Scientist: The target is a cupin from Turicibacter: MSEQNQFYKLKSLNEAQRVIASNSKFRTVYFKFDVGRGLPKHSHNGYATIYVIKGEIGMSFSDGQSYELLTGDFLSFDARVEHDVLATLESEILVTISESLD

The starting binder is a nanobody: QVQLQESGGGLEQAGDSLRLSCAASGLTGSGYAIGWFRQAPGKEREFVAYIWFITDITYYTNSVKGRFTISRDNAKNTVYLQMNSLKPEDTAVYYCARSARGRASTSADIYLYWGQGTQVTVSS

Co-folded model of the target and the binder:
Amino acid sequence: MSEQNQFYKLKSLNEAQRVIASNSKFRTVYFKFDVGRGLPKHSHNGYATIYVIKGEIGMSFSDGQSYELLTGDFLSFDARVEHDVLATLESEILVTISESLD
Amino acid sequence: QVQLQESGGGLEQAGDSLRLSCAASGLTGSGYAIGWFRQAPGKEREFVAYIWFITDITYYTNSVKGRFTISRDNAKNTVYLQMNSLKPEDTAVYYCARSARGRASTSADIYLYWGQGTQVTVSS
Repeated sequence: MSEQNQFYKLKSLNEAQRVIASNSKFRTVYFKFDVGRGLPKHSHNGYATIYVIKGEIGMSFSDGQSYELLTGDFLSFDARVEHDVLATLESEILVTISESLD
Repeated sequence: QVQLQESGGGLEQAGDSLRLSCAASGLTGSGYAIGWFRQAPGKEREFVAYIWFITDITYYTNSVKGRFTISRDNAKNTVYLQMNSLKPEDTAVYYCARSARGRASTSADIYLYWGQGTQVTVSS
């Protein structure tokens, strides 16, 4: 039952992907992408955020919106709109995704 | 200080091709997109296409997909709109515009700098 607080020094992570928070309301995942890697086109029945720890990320949405996110940029979005993520430089990002909506 | 200048408009017959250029002066940079919009007499301005200078992400309105191609030459700070298989419905003043930093869309509201326009007329 009881949940413990979890502390991470993100600078010390040595992994390409790590779930750093997961509970009944949301999930946060750390990603490290080499140039040209990313998340292929997908959707999720919920809302999400992306924070760029460092690097350069392109995002495209099926409704015609697109973004170039640089170090320190933050985007909140409706993940139900189909989208992709592409690293155009070596990048590290945090993605938080809400629990699936009914 | 950012200035955009369209060129290449003219009179064409249906089925012909035409290439528009958008020259950007002043500091152009990473994190911006160039969009093409058009406005026919008596109609609202409508989105045509955009392209990013860095990522090459592009997007086209449905009525021009397969006929129009947007491209860029970063060394010249120039964006091109190649318009093939022209139709009378493509008749309009064409404008190029530069987005706000970090985003692009089909909404004219997020484009902060606009050219003066170039006329394209397509006769049947």

Where does it sit?

Colleague: Mainly on the target's strand from Gly64 to Glu68, with acidic Glu56 and Asp73 nearby. Every structure and binding outcome here is computed, and none is measured. Numbering is sequential along each chain, without an antibody scheme. Each trial mutates the best binder so far, the parent.

Scientist: The first trial changes tryptophan 52 to serine, threonine 55 to lysine, tyrosine 59 to histidine and glycine 102 to valine. Is association predicted to be disrupted?

Colleague: Yes, it is disrupted, and no reliable pose emerges. In the parent, these CDR2 and CDR3 residues touch the target's Gly64, Ser66, Tyr67 and Glu68, with Gly102 bonding backbone to backbone with Glu68. No single mutation can be blamed.

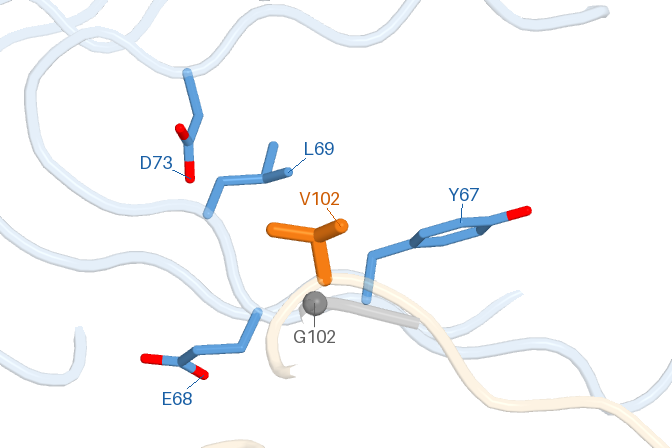
Glycine 102 to valine near the target's Tyr67 and Glu68, with the old side chain gray, the new orange and the target blue. Only one of the repeated predictions is pictured each time, with dashes for its possible hydrogen bonds; some don't hold up in repeat predictions, and the text doesn't count them.

Scientist: Are isoleucine 54 to leucine, threonine 55 to leucine, arginine 101 to serine and alanine 104 to arginine a predicted improvement?

Colleague: No, a step backward, with no trustworthy pose. Leucine cannot make Thr55's side-chain hydrogen bond to the target's Glu68, nor serine Arg101's salt bridge to Asp73. Either loss might contribute.

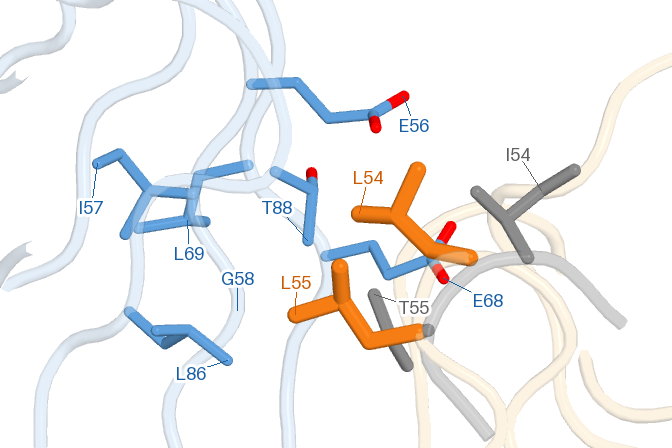
Threonine 55 and isoleucine 54 to leucine, overlaid on the parent's pose near the target's Glu56 and Glu68.

Scientist: Do glycine 31 to aspartate and arginine 101 to serine give the target a stronger predicted partner?

Colleague: No, a weaker one, whose placement is uncertain. In CDR1, Gly31's backbone bonds to the target's Glu68, so aspartate there may be repelled. The bridge to Asp73 is also sacrificed.

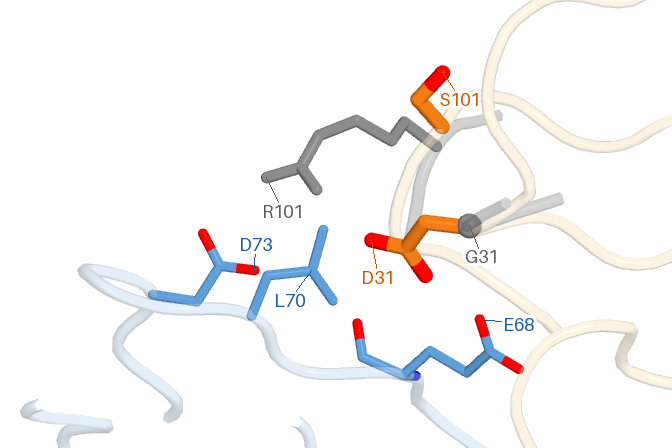
Glycine 31 to aspartate and arginine 101 to serine, overlaid on the parent's pose by the target's Glu68 and Asp73.

Scientist: Label serine 30 to arginine with threonine 55 to leucine: predicted gain, loss or neutral?

Colleague: Gain, and this becomes the parent. Ser30 only grazes the target's Glu68, whereas arginine reaches Glu56 for a salt bridge. Leu55 trades hydrogen bonds with Glu68 for nonpolar contact with the target's Leu86. Neighboring contacts shift too, and the mutations share the credit.

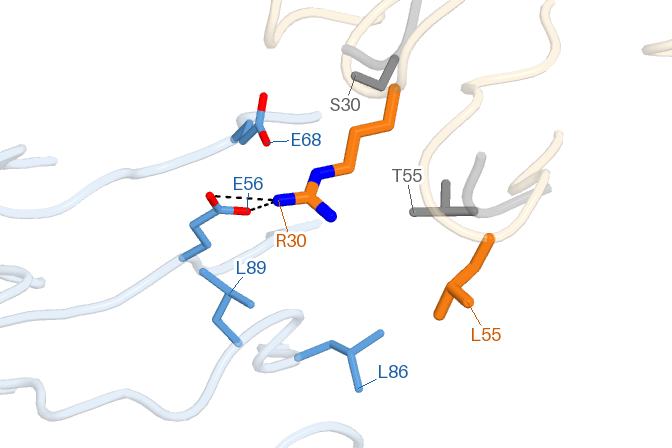
Serine 30 to arginine and threonine 55 to leucine near the target's Glu56 and Leu86, with the old binder overlaid on the new pose.

Scientist: Does arginine 103 to glutamine disrupt the modelled association?

Colleague: Yes, severely, leaving no dependable pose. In CDR3, Arg103 lies against the target's Tyr67 and hydrogen-bonds to Gln65 and the Ser66 backbone. Shorter, uncharged glutamine presumably cannot maintain that arrangement.

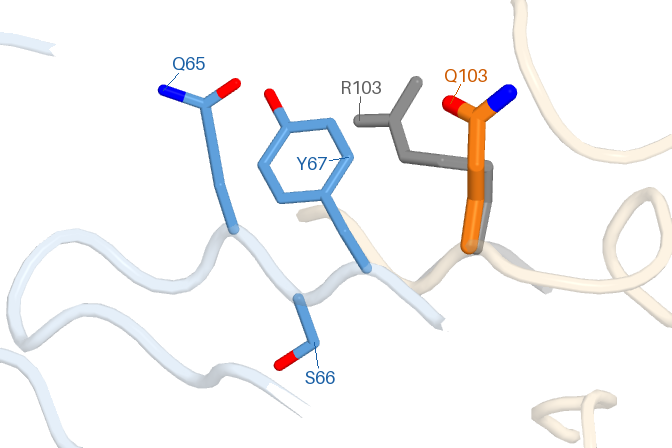
Arginine 103 to glutamine beside the target's Gln65, Ser66 and Tyr67.

Scientist: Is that same mutation plus isoleucine 57 to phenylalanine expected to improve on the parent?

Colleague: Yes, an improvement, and both carry forward. Gln103 loses the hydrogen bonds but stays against the target's Tyr67, while Phe57 rests on Ser60, which isoleucine hardly reaches. Only Phe57 distinguishes this from the previous trial, so its broader surface probably compensates here.

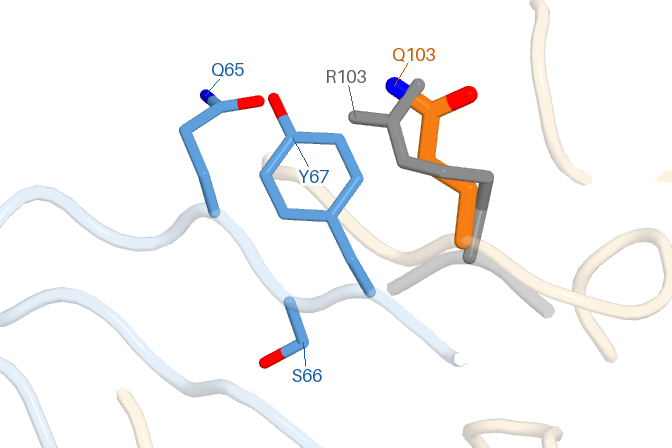
Arginine 103 to glutamine with the target's Gln65, Ser66 and Tyr67.

Scientist: Would arginine 30 to leucine with alanine 104 to arginine make a stronger computed partner?

Colleague: No, a much weaker one, without a credible pose. Leucine forfeits Arg30's bridge to the target's Glu56 and its hydrogen bond to Thr88. Ala104 pairs with the backbone of the target's Ser66, where arginine may be too bulky.

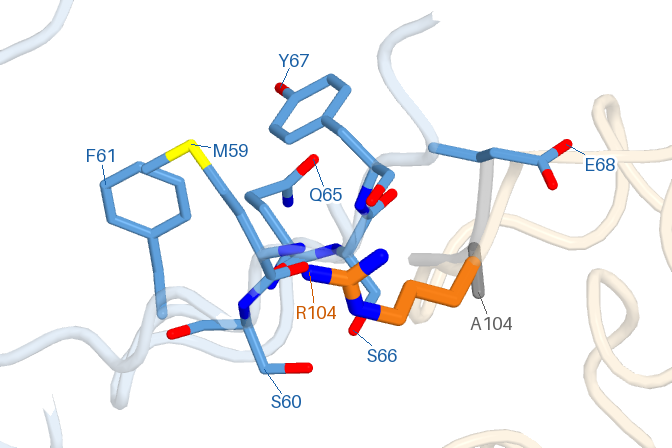
Alanine 104 to arginine, overlaid on the parent's pose near the target's Gln65, Ser66 and Tyr67.

Scientist: How do the predictions label tyrosine 50 to leucine with leucine 55 to valine?

Colleague: A large loss, with the pose unresolved. Tyr50 hydrogen-bonds to the target's Ser66 and Gly64 backbone, which leucine's side chain cannot do. Valine may also fall short of the target's Asp84 and Leu86, which Leu55 touches.

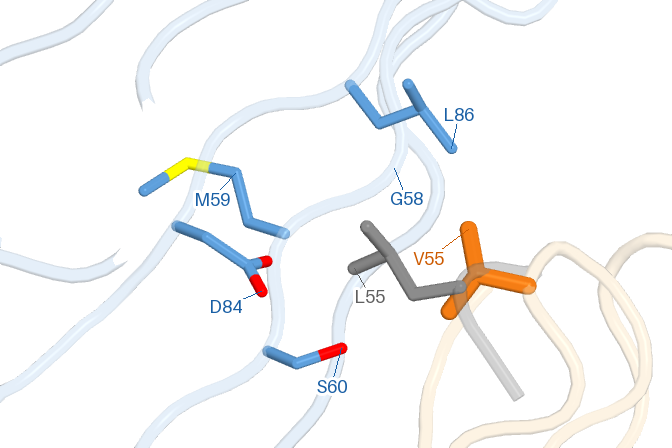
Leucine 55 to valine near the target's Asp84 and Leu86.

Scientist: Do tyrosine 50 to tryptophan and tyrosine 59 to arginine disrupt predicted association?

Colleague: Yes, badly. Trp50 keeps the hydrogen bond to the target's Gly64 but loses the one to Ser66. Arg59 gives up contact with Asp63 and bonds to Ser62's backbone. With gains and losses elsewhere too, the contacts don't explain so large a drop.

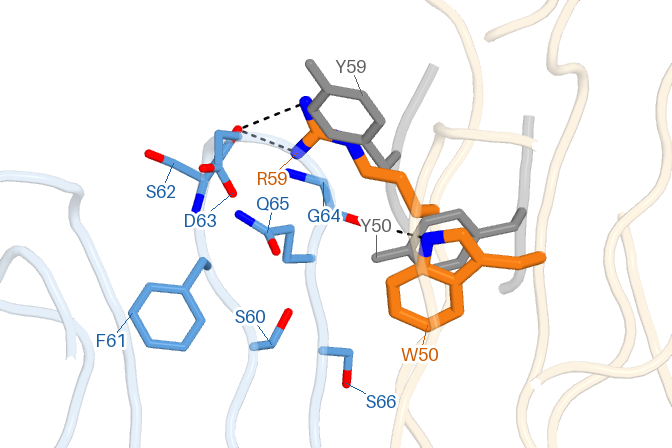
Tyrosine 50 to tryptophan and tyrosine 59 to arginine near the target's Ser62, Gly64 and Ser66.

Scientist: Is tyrosine 59 to glycine alone a predicted improvement?

Colleague: No, a long step backward, and the binder finds no convincing position. Tyr59 covers the target's Asp63 and Gly64. Glycine removes that surface and may loosen the binder's own backbone.

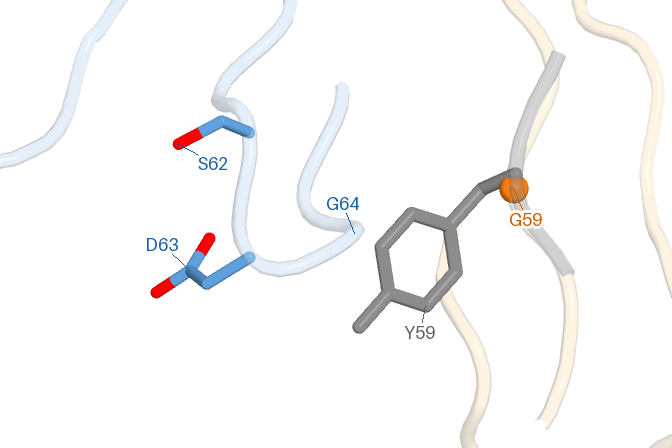
Tyrosine 59 to glycine, overlaid on the parent's pose by the target's Asp63 and Gly64.

Scientist: Should we expect a stronger partner from serine 105 to tryptophan?

Colleague: No, a far weaker one is predicted, with no settled pose. Ser105 just brushes the target's Gly64 and Gln65. Light contact need not mean spare room, and the large ring plausibly crowds the strand or distorts CDR3.

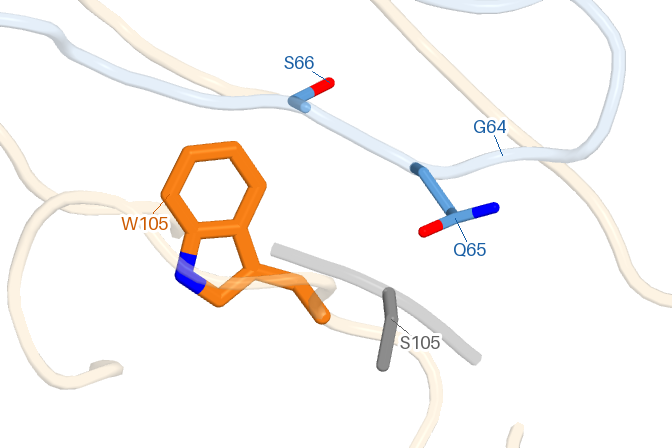
Serine 105 to tryptophan beside the target's Gly64, Gln65 and Ser66.

Scientist: Predicted gain, loss or neutral for arginine 30 to serine with glycine 31 to leucine?

Colleague: A heavy loss, again without a reliable pose. Serine cannot bridge to the target's Glu56, and leucine adds bulk where glycine skims Glu68. Either could be responsible.

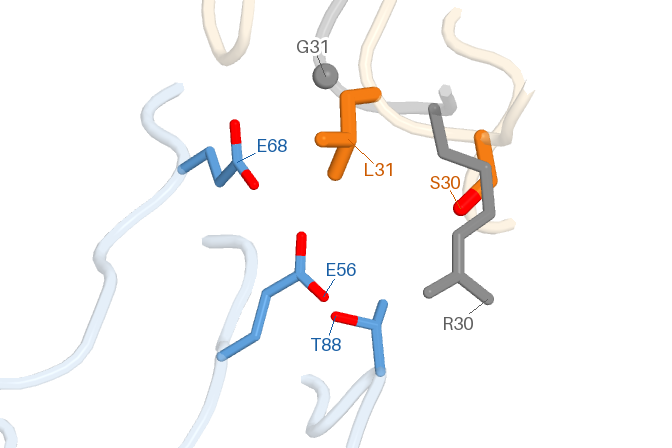
Arginine 30 to serine and glycine 31 to leucine near the target's Glu56, Glu68 and Thr88.

Scientist: Does isoleucine 54 to arginine disrupt association in the prediction?

Colleague: No, association is promoted, making this the parent. Ile54 leans on the target's Gly58 and Glu68, while arginine only grazes Glu68, so direct contact doesn't explain it. Positive charge may suit this acidic patch. The binder's Gly31 and Trp52 also regain hydrogen bonds to Glu68 and Ser66, respectively, though other contacts go.

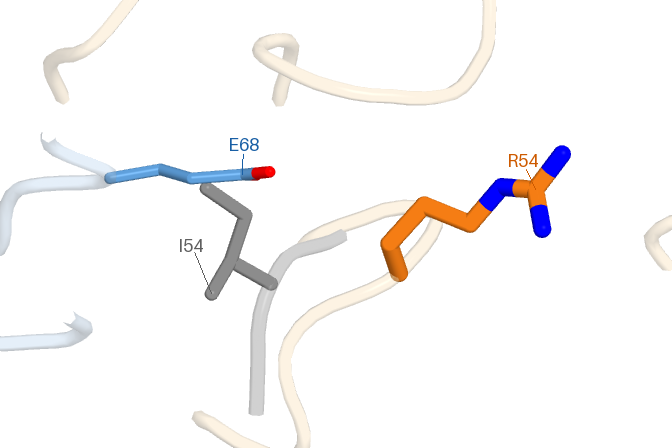
Isoleucine 54 to arginine by the target's Glu68, with the old binder overlaid on the new pose.

Scientist: Are glycine 31 to alanine, phenylalanine 53 to tryptophan, phenylalanine 57 to isoleucine and serine 107 to asparagine a computed improvement?

Colleague: Yes, an improvement, and all are kept. Ala31 preserves the backbone bond to the target's Glu68. Ile57 retains Ser60 and Ser66 while releasing Gly58 and Met59, so phenylalanine is dispensable here. Positions 53 and 107 make no lasting target contact. Arg30 now also touches the target's Leu70, and Arg54 its Glu56, but no mutation can be credited separately.

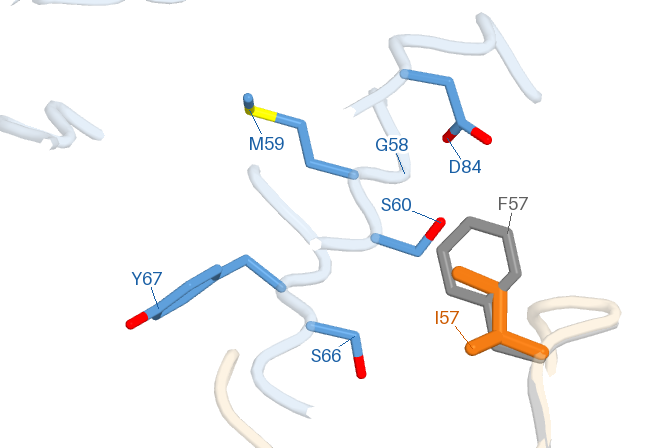
Phenylalanine 57 to isoleucine near the target's Gly58, Met59, Ser60 and Ser66.

Scientist: Does leucine 55 to asparagine offer the target a stronger predicted partner?

Colleague: No, a much weaker one. Leu55 nestles against the target's Gly58 and Glu68, whereas asparagine scarcely meets Glu68, and the binder's Arg30, Ala31 and Tyr50 lose contacts too. Leucine's nonpolar bulk seems to help seat the binder.

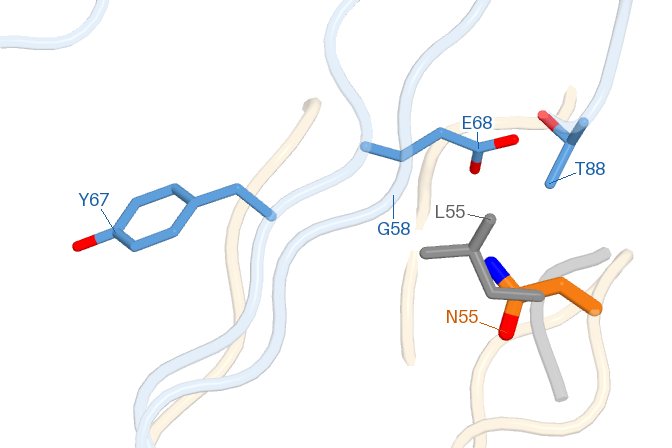
Leucine 55 to asparagine near the target's Gly58 and Glu68.

Scientist: What is the predicted label for tyrosine 32 to leucine, leucine 55 to isoleucine, isoleucine 57 to leucine and arginine 101 to leucine?

Colleague: Loss. Position 32 stays marginal. Ile55 swaps the target's Gly58 for Thr88, and Leu57 leaves Ser60 and Ser66 for Gly58. Leu101 loses the Asp73 salt bridge, a plausible cause, though not an isolated one.

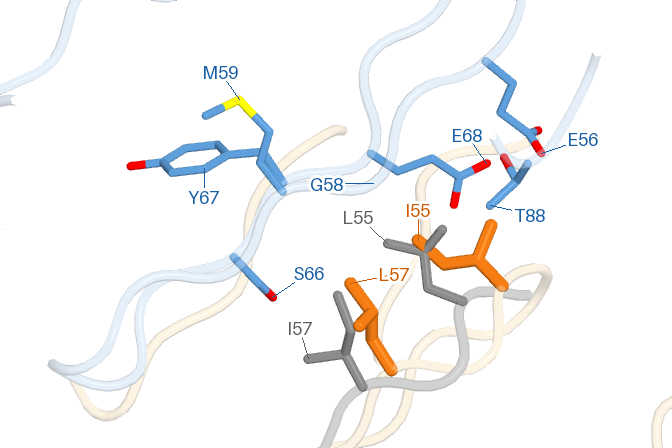
Leucine 55 to isoleucine and isoleucine 57 to leucine near the target's Gly58, Ser66, Glu68 and Thr88.

Scientist: Which design is best overall?

Colleague: The one from the trial introducing Ala31. It is predicted to bind far better than the start, with a confidently modelled interface: QVQLQESGGGLEQAGDSLRLSCAASGLTGRAYAIGWFRQAPGKEREFVAYIWWRLDITYYTNSVKGRFTISRDNAKNTVYLQMNSLKPEDTAVYYCARSARGQASTNADIYLYWGQGTQVTVSS

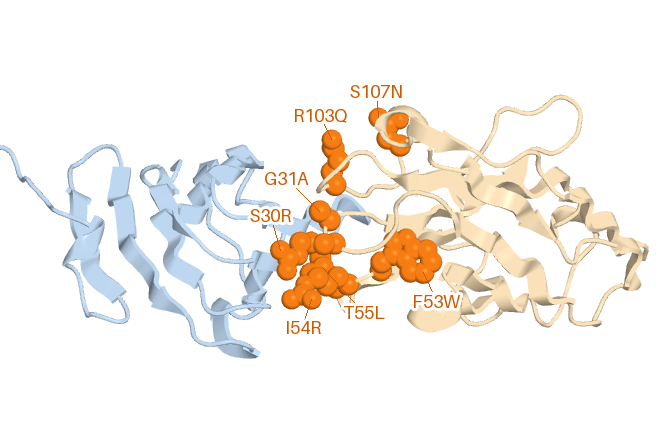
The final complex, with the target pale blue, the binder pale orange and side chains that differ from the start as orange spheres.

Scientist: What does this target want from a binder?

Colleague: The predictions favor positive charge facing its acids: the binder's Arg30 bridges to Glu56, Arg54 to Glu56 and Glu68, and Arg101 to Asp73. They favor small residues at binder positions 31, 102 and 104, whose backbones bond to the target's Glu68 or Ser66, and at 105 beside Gln65. Aromatic Tyr50, Trp52 and Tyr59 cover the target's Gly64 to Glu68, with Gln103 against Tyr67. Leu55 and Ile57 supply nonpolar contact around the target's Gly58 and Ser60.

The clearest things to avoid are asparagine at binder position 55, glycine at 59 and tryptophan at 105. Removing Arg30 or Arg101, or adding aspartate at 31, also looks unfavorable, but only ever appears alongside other mutations. Glutamine at 103 depends on context, so each substitution needs judging with its neighbors.